Researcher: The target is a DUF11 domain-containing protein from Roseobacteraceae: MYKYSRIPVCLLAAAFFLPIQPAQAETTVSIDVVREVDSAEGDSELQPVETAVPGEPLIYRIRLENTDPVPATSVGLSLPLDDSLAIDPQSVSAETDIGVTFSVDGGESFEAFETLSVEDGGTTRQAQATDLTHMRIEIAEVGAESTIAVSYDAVVR

The starting design is a nanobody: EVQLLESGGGLVQPGGSLRLSCAASGRTVNIGYMGWFRQAPGKGREFVATIRLSGGSTYYGDSVKGRFTISRDNSKNTAYLQMNSLRAEDTAVYYCAADLLLRGSTRSEEDYDYWGQGTQVTVSS

Predicted structure:
Amino acid sequence: MYKYSRIPVCLLAAAFFLPIQPAQAETTVSIDVVREVDSAEGDSELQPVETAVPGEPLIYRIRLENTDPVPATSVGLSLPLDDSLAIDPQSVSAETDIGVTFSVDGGESFEAFETLSVEDGGTTRQAQATDLTHMRIEIAEVGAESTIAVSYDAVVR
Amino acid sequence: EVQLLESGGGLVQPGGSLRLSCAASGRTVNIGYMGWFRQAPGKGREFVATIRLSGGSTYYGDSVKGRFTISRDNSKNTAYLQMNSLRAEDTAVYYCAADLLLRGSTRSEEDYDYWGQGTQVTVSS
Repeated sequence: MYKYSRIPVCLLAAAFFLPIQPAQAETTVSIDVVREVDSAEGDSELQPVETAVPGEPLIYRIRLENTDPVPATSVGLSLPLDDSLAIDPQSVSAETDIGVTFSVDGGESFEAFETLSVEDGGTTRQAQATDLTHMRIEIAEVGAESTIAVSYDAVVR
Repeated sequence: EVQLLESGGGLVQPGGSLRLSCAASGRTVNIGYMGWFRQAPGKGREFVATIRLSGGSTYYGDSVKGRFTISRDNSKNTAYLQMNSLRAEDTAVYYCAADLLLRGSTRSEEDYDYWGQGTQVTVSS
């Protein structure tokens, strides 16, 4: 679970003018993993995953919950990517507009997947999904007392 | 706030076809499930079809499988239900619904947070 806190933007003014309320909203992040099943008898087409085998497609669900009565703004997630997974960088989806960038250098720098390159045998090549070490997701706002979802697809290597 | 607007309902003869549309407005929608439920007079709501917006996987109710096809165009925030070989028992109000939190019990109406107002489909000679 990843937790984001915003630095309070307010500094208390002189005692008489105004109480300054910090515009701090706390966002809780949870992540779980499911598989998509064709369940003719069951209600759920997404089932929890405890173990997986190489080549199995998985869906990662990220939930960002803001329980505060004010919106959380400029919410960012930085997620390390497990070496045992090949994420599909084009599968990152959300119910709102998001910015998605990736790292190949352990989180030192982030770029759009299409512009990432790696050094390979003395030459530079375009990054592949297996080169990714981290993903960053930027969200302009999570509304007051709201939950939004982000998902991405991966396969076990 | 996401709003769903259905269109394309109407009167059609048995064996005919209709295409329903469900346009989502308010924000970009490319995660979760979008689909249809239907309710005939005096009956409860019945699952018809749903599609995963990011992955394209489709699920159908047994009574419509092979006759109905669900699709989506994410650039228009719109899902479509192509209904072929229509029968009298397909007569119902069709409601678009969306599960934007990806809860994934696609046949369960409790997992869908957003609902349209419904469009009437009548199959009659």

How does it sit on the target?

Modeller: The structures are predictions, and every verdict on binding is computed from them, not measured. Numbering runs sequentially along each chain, without an antibody scheme.

In CDR1, I31 rests against the target's S93 to E95 loop and A149 to S151 strand, while R27 and N30 hydrogen bond to that loop's backbone. The binder's Y33, S57 and Y59 hydrogen bond to target E36, and R52 in CDR2 forms salt bridges with target E36 and D153. CDR3 lies along target S44 to L46, R61 and R63, making hydrogen bonds largely through its backbone.

Researcher: What does Y59->Q in CDR2 do?

Modeller: It is predicted to bind worse, so the starting design stays. Tyrosine hydrogen bonds to target E36 and lies against E45. Glutamine instead bonds to the backbone of target G42 and S44 and touches D43 and S44, while the binder's R52 stops packing against E36. The new bonds apparently do not repay what is lost around that glutamate.

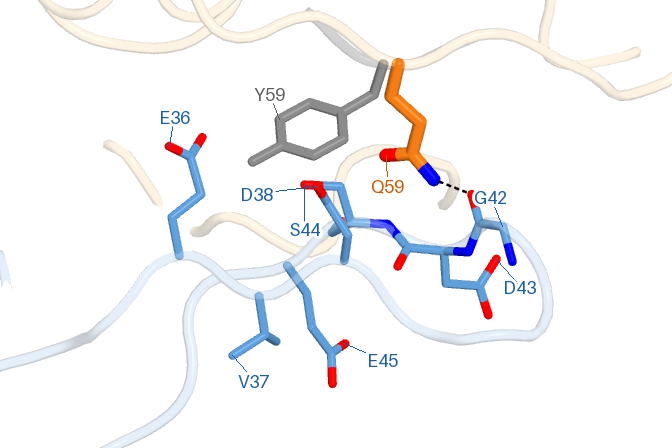
Y59->Q near target E36 and G42 to E45, with the old side chain gray, the new one orange and target residues blue. Throughout, dashed lines are the polar contacts of just the one model drawn; only those that persist from model to model count as bonds in the text.

Researcher: And S105->H in CDR3?

Modeller: Predicted affinity increases, making this the best design so far. Serine touches only target S44, whereas the larger histidine ring also reaches D43. The binder's Y59 gains contact with target D38 and a hydrogen bond to the V37 backbone. Wider coverage of this acidic patch may explain the gain.

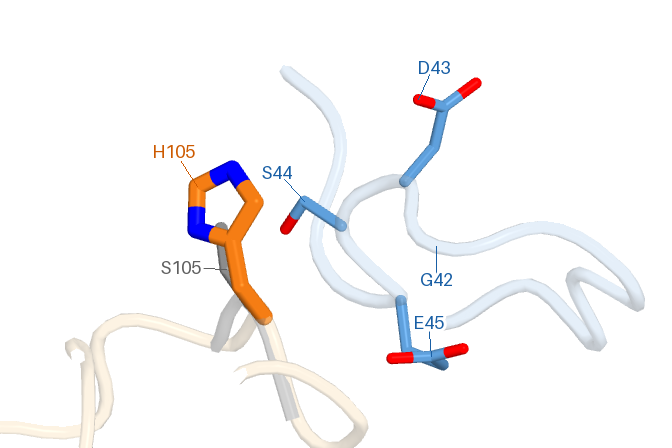
S105->H beside target D43, S44 and E45.

Researcher: With H105 in place, what about I31->L in CDR1?

Modeller: The modelled interaction gets weaker, and isoleucine stays. Leucine keeps target S93, A94, A149 and V150 but loses E95 and S151. The binder's N30 and L101 also lose packing against target S93 and T147, respectively. Since the two side chains are the same size, the position of the branch probably matters.

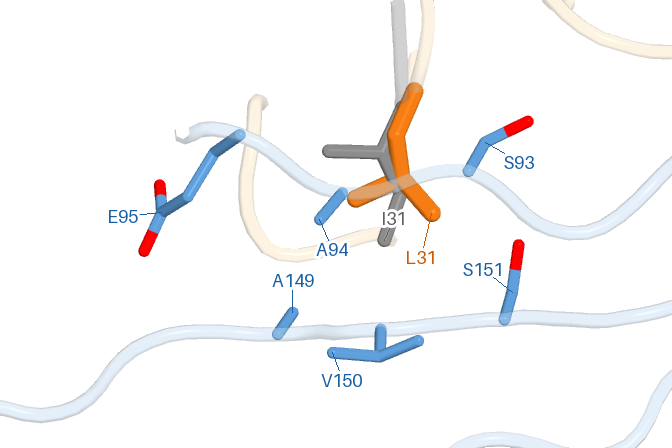
I31->L between target S93 to E95 and A149 to S151.

Researcher: How does S54->L in CDR2 fare together with L102->I in CDR3?

Modeller: That variant is expected to be a far weaker binder and is dropped. In the best design so far, S54 only grazes target S93 and S151, while L102 nestles against target L46 and R61 and bonds to R61 through its backbone. The variant cannot be placed reliably, so there are no new contacts to explain the loss or assign it to either substitution.

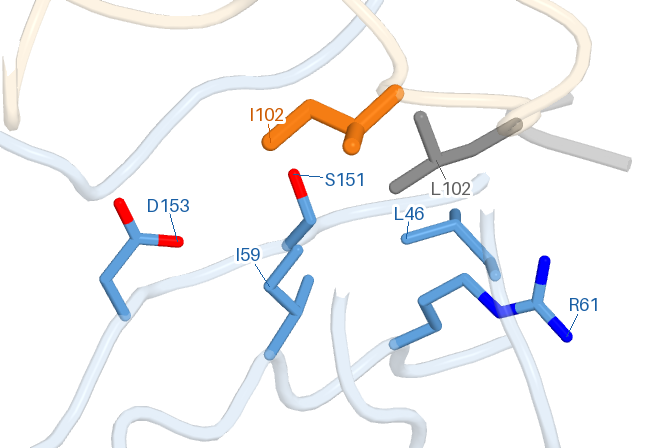
L102->I with target L46, I59 and R61.

Researcher: What happens with N30->W in CDR1 plus R52->N in CDR2?

Modeller: Predicted affinity decreases sharply, and neither is kept. N30 hydrogen bonds to target S93 and A94, and R52 bridges target E36 and D153 while leaning on I59. A short, neutral asparagine cannot form those salt bridges, and tryptophan may be too bulky for the loop. Either could be responsible, but the variant's placement is too uncertain to tell.

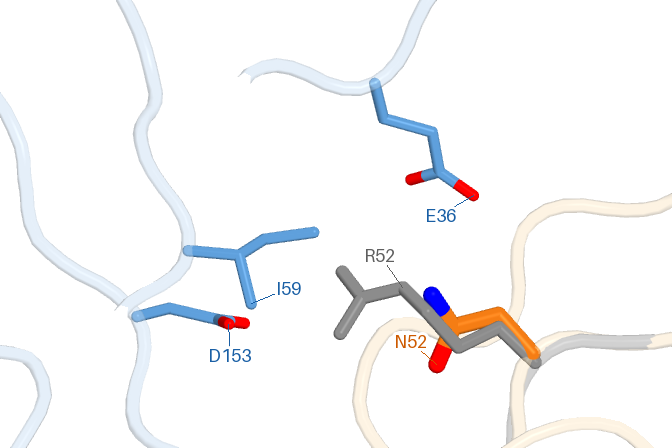
R52->N near target E36, I59 and D153, with the variant laid onto the earlier design's pose.

Researcher: What about T106->W in CDR3?

Modeller: It is predicted to bind better and becomes the best design so far. Threonine contacts only target E45, through packing and hydrogen bonds. Tryptophan gives up those bonds but spreads across target E36, V37, D38, S44, E45 and L46, and the binder's H105 now hydrogen bonds to E45. Although binder Y33 and Y59 lose some contacts, a broad ring spanning both target strands seems worth the trade.

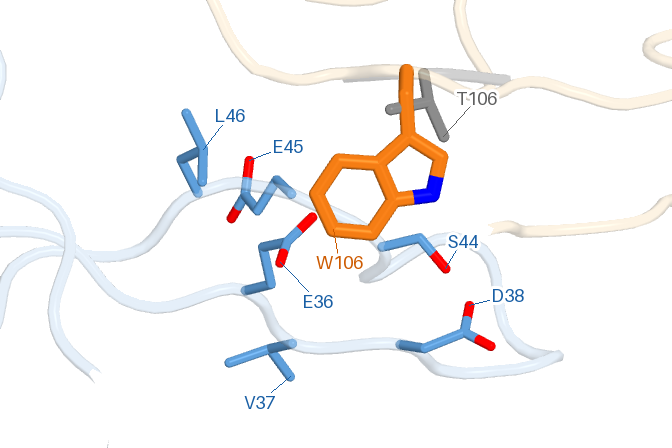
T106->W against target E36 to D38 and S44 to L46.

Researcher: On that design, what do L101->G and R107->A do in CDR3?

Modeller: Together they are predicted to be helpful, and both are carried forward. Glycine keeps leucine's backbone hydrogen bond to target R63 but loses its packing against T147 and I148. Alanine gives up arginine's salt bridge to target D38 and hydrogen bond to S44, which it now hardly reaches. Meanwhile, binder W106 gains a backbone-to-backbone bond with target S44. Smaller side chains may let the loop settle better, but the contacts, mostly losses, do not fully explain the result, and neither substitution can be credited alone.

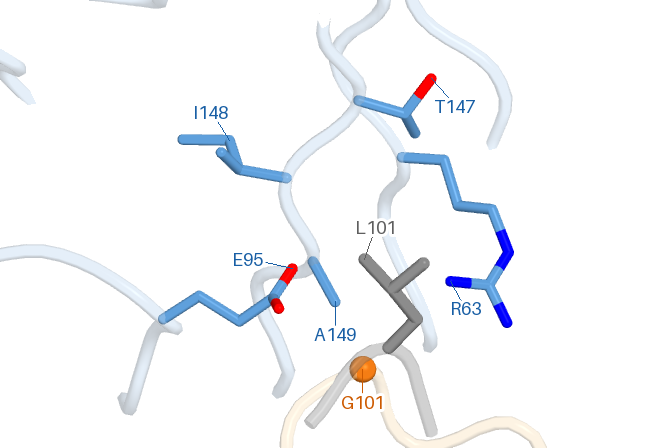
L101->G near target R63, T147 and I148.

Researcher: How does I31->Y in CDR1 compare with that?

Modeller: It is expected to be a weaker binder, so I31 remains. Tyrosine keeps all of isoleucine's neighbours and adds target S151. However, binder N30 loses its hydrogen bond to target A94, and binder G101 and L102 lose their backbone bonds to target R63. The larger ring may fit only by nudging nearby loops out of position.

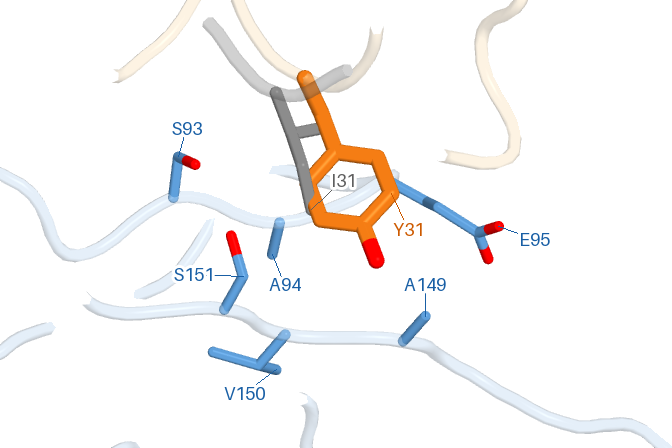
I31->Y with target S93 to E95 and A149 to S151.

Researcher: And G104->K with W106->R, both in CDR3?

Modeller: The modelled interaction gets much weaker, and the pair is discarded. Lysine retains glycine's backbone bond to target L46 and adds a salt bridge to E45. Arginine, though, holds only target S44 out of tryptophan's broad footprint, and binder Y59 loses its packing against target E36 and D38. Positive charge looks suited to this acidic surface, yet it apparently cannot replace that packing. Losing glycine's flexibility could also contribute.

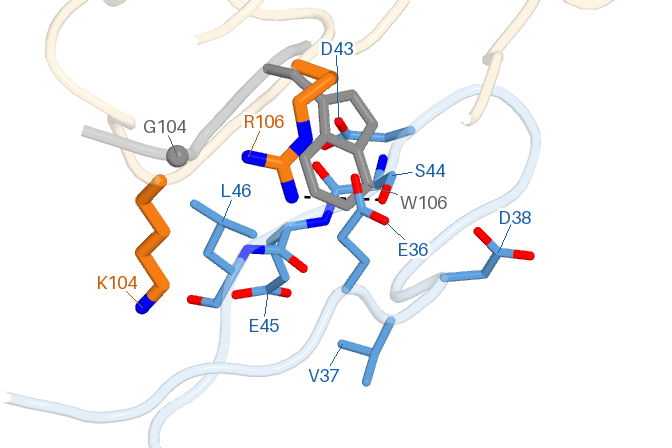
W106->R and G104->K beside target E36 to D38 and D43 to L46.

Researcher: What if W106->T restores the original residue there?

Modeller: Predicted affinity decreases, so tryptophan stays. Threonine keeps the backbone pairing with target S44 and adds a side-chain hydrogen bond to it, but no longer covers E36, V37, D38 or E45. Binder H105 also loses its bond to target E45. This single reversal suggests that the large ring still matters after the changes at binder positions 101 and 107.

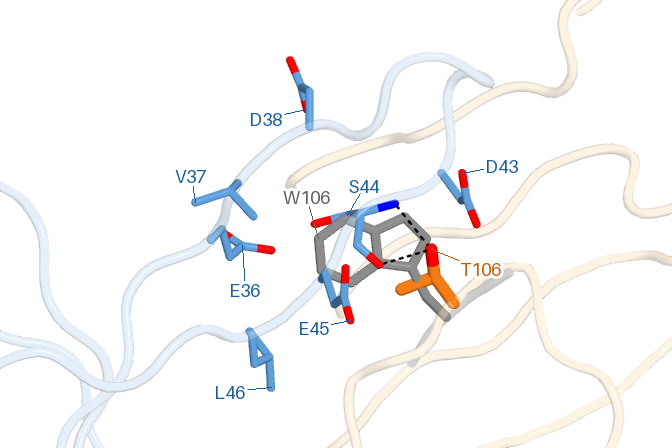
W106->T with target E36 to D38, S44 and E45.

Researcher: How about L102->Y with G104->R in the same loop?

Modeller: This variant is predicted to bind far worse and is set aside. Tyrosine adds target I59 and S151 to leucine's contacts with L46 and R61, and arginine adds a salt bridge to target E45 while keeping glycine's backbone bond. But the backbone bonds from binder position 102 to target R63 and from binder R103 to target R61 disappear. Extra bulk at either position may disturb the way CDR3 lies, outweighing the added contacts.

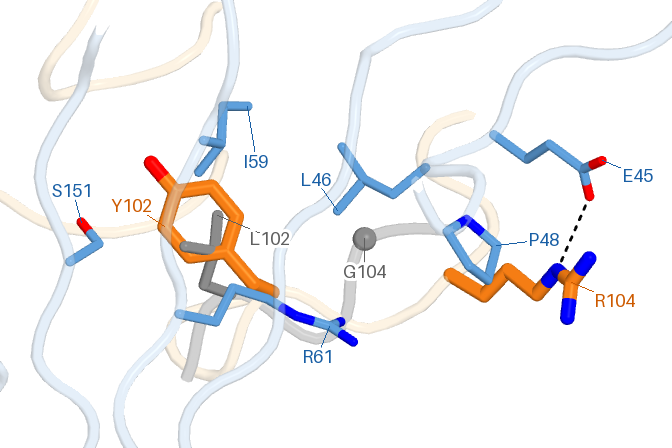
L102->Y and G104->R near target E45, L46, I59, R61 and S151.

Researcher: What comes of I31->F in CDR1 with G55->K in CDR2?

Modeller: The combination is predicted to be very harmful, and it is not kept. The nanobody sits differently: phenylalanine leaves isoleucine's site for target P57, D88 and D153 to V155. Lysine forms a salt bridge with target D153, which glycine only brushes. The ring may fit the old site poorly, or the new charge may favor the shift, but this variant cannot separate the two.

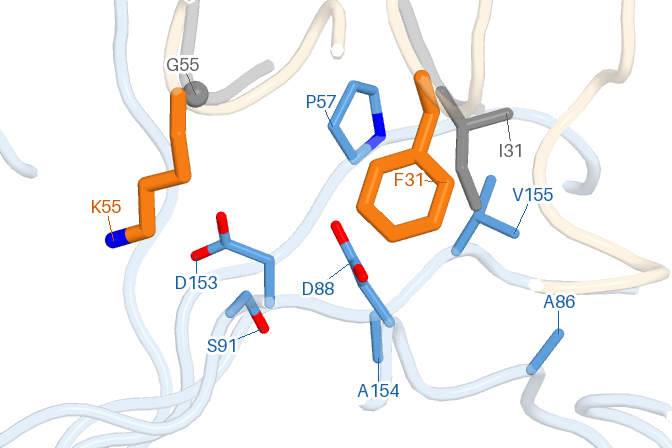
I31->F and G55->K near target P57, D88 and D153 to V155, with the old binder laid onto the new pose.

Researcher: And Y33->Q in CDR1 with Y59->M in CDR2?

Modeller: Predicted affinity decreases greatly, so both tyrosines stay. Y33 hydrogen bonds to target E36, and Y59 rests against target E36 and D38. Replacing both rings with flexible chains may remove support around that patch. This is tentative, because no dependable arrangement of the complex emerges for the variant.

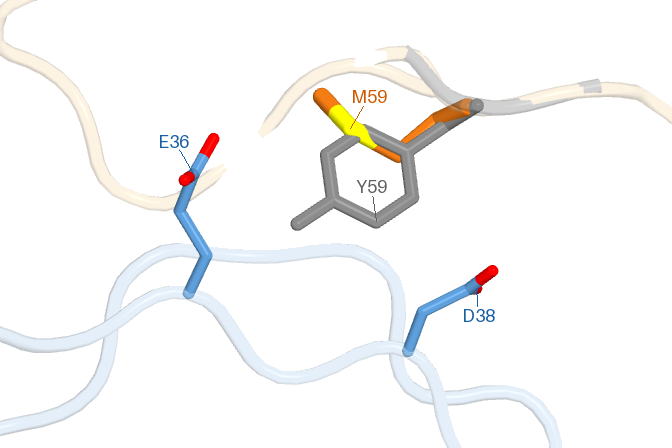
Y59->M near target E36 and D38, with the variant laid onto the earlier design's pose.

Researcher: What about R27->K in CDR1 with W106->N in CDR3?

Modeller: The modelled interaction gets weaker, and neither is carried forward. Arginine hydrogen bonds to the backbone of target E95, which lysine scarcely reaches. Asparagine keeps the backbone pairing with target S44 and adds a hydrogen bond to it, but loses all of tryptophan's packing. Binder Y59 also stops resting on target E36, and binder L102 and R103 lose their backbone bonds to target R63 and R61, respectively. The result fits the other replacements of the large ring, though R27->K may contribute too.

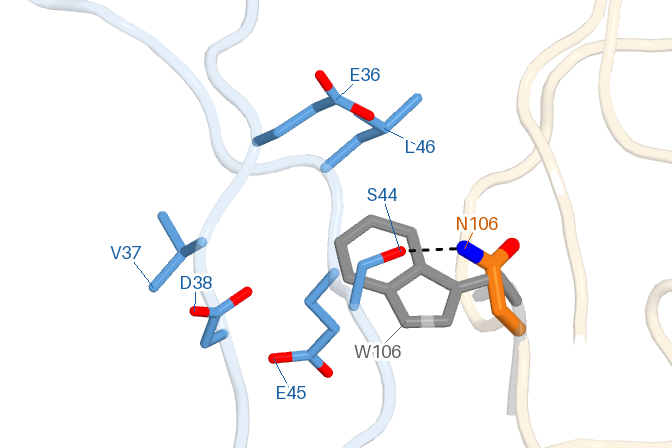
W106->N with target E36 to D38 and S44 to L46.

Researcher: What does Y33->F in CDR1 do by itself?

Modeller: It is predicted to be harmless, with about the same affinity, and the best design so far keeps tyrosine. Removing the hydroxyl ends the hydrogen bond to target E36, but phenylalanine meets target L46, and binder I31 picks up target S151. The hydroxyl seems dispensable, or the new packing makes up for it.

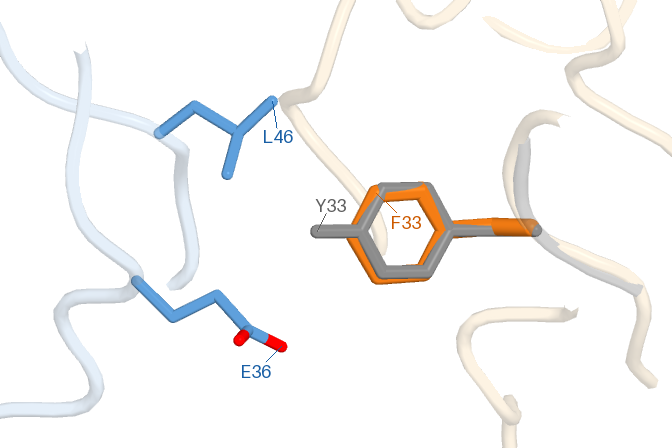
Y33->F beside target E36 and L46.

Researcher: Which design is best overall?

Modeller: The one carrying S105->H, T106->W, L101->G and R107->A, all in CDR3. It is predicted to bind far better than the starting design, and its interface is modelled with confidence.

Its sequence is: EVQLLESGGGLVQPGGSLRLSCAASGRTVNIGYMGWFRQAPGKGREFVATIRLSGGSTYYGDSVKGRFTISRDNSKNTAYLQMNSLRAEDTAVYYCAADLGLRGHWASEEDYDYWGQGTQVTVSS

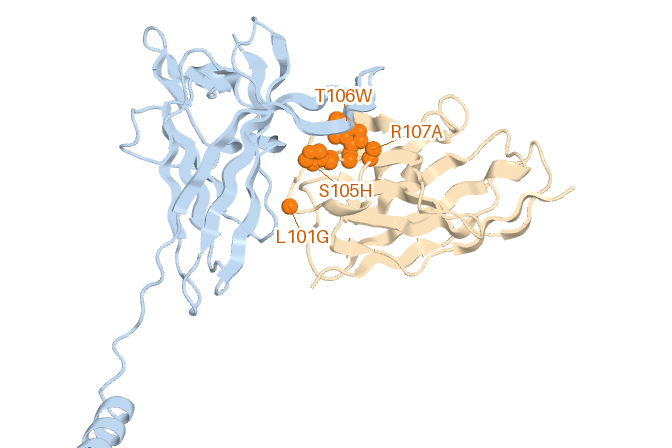
The whole final complex, with the target pale blue, the binder pale orange and side chains that differ from the start as orange spheres.

Researcher: So what does this target want from a binder?

Modeller: The predictions favor a CDR3 whose backbone hydrogen bonds to target S44, L46, R61 and R63, with rings covering the nearby acidic surface. The clearest preferences are tryptophan at binder position 106, spanning two target strands, and histidine at 105. Glycine at 101 and alanine at 107 are favored as a pair. In CDR1, position 31 prefers compact, beta-branched isoleucine to leucine or tyrosine, while 33 accepts tyrosine or phenylalanine. In CDR2, position 59 prefers tyrosine to glutamine.

The predictions also favor keeping the binder's R27, N30, L102, G104 and R52, the last bridging target E36 and D153, though that evidence comes only from paired substitutions. They argue against replacing both tyrosines with flexible chains, and against adding bulk or positive charge at the expense of backbone hydrogen bonds or aromatic packing.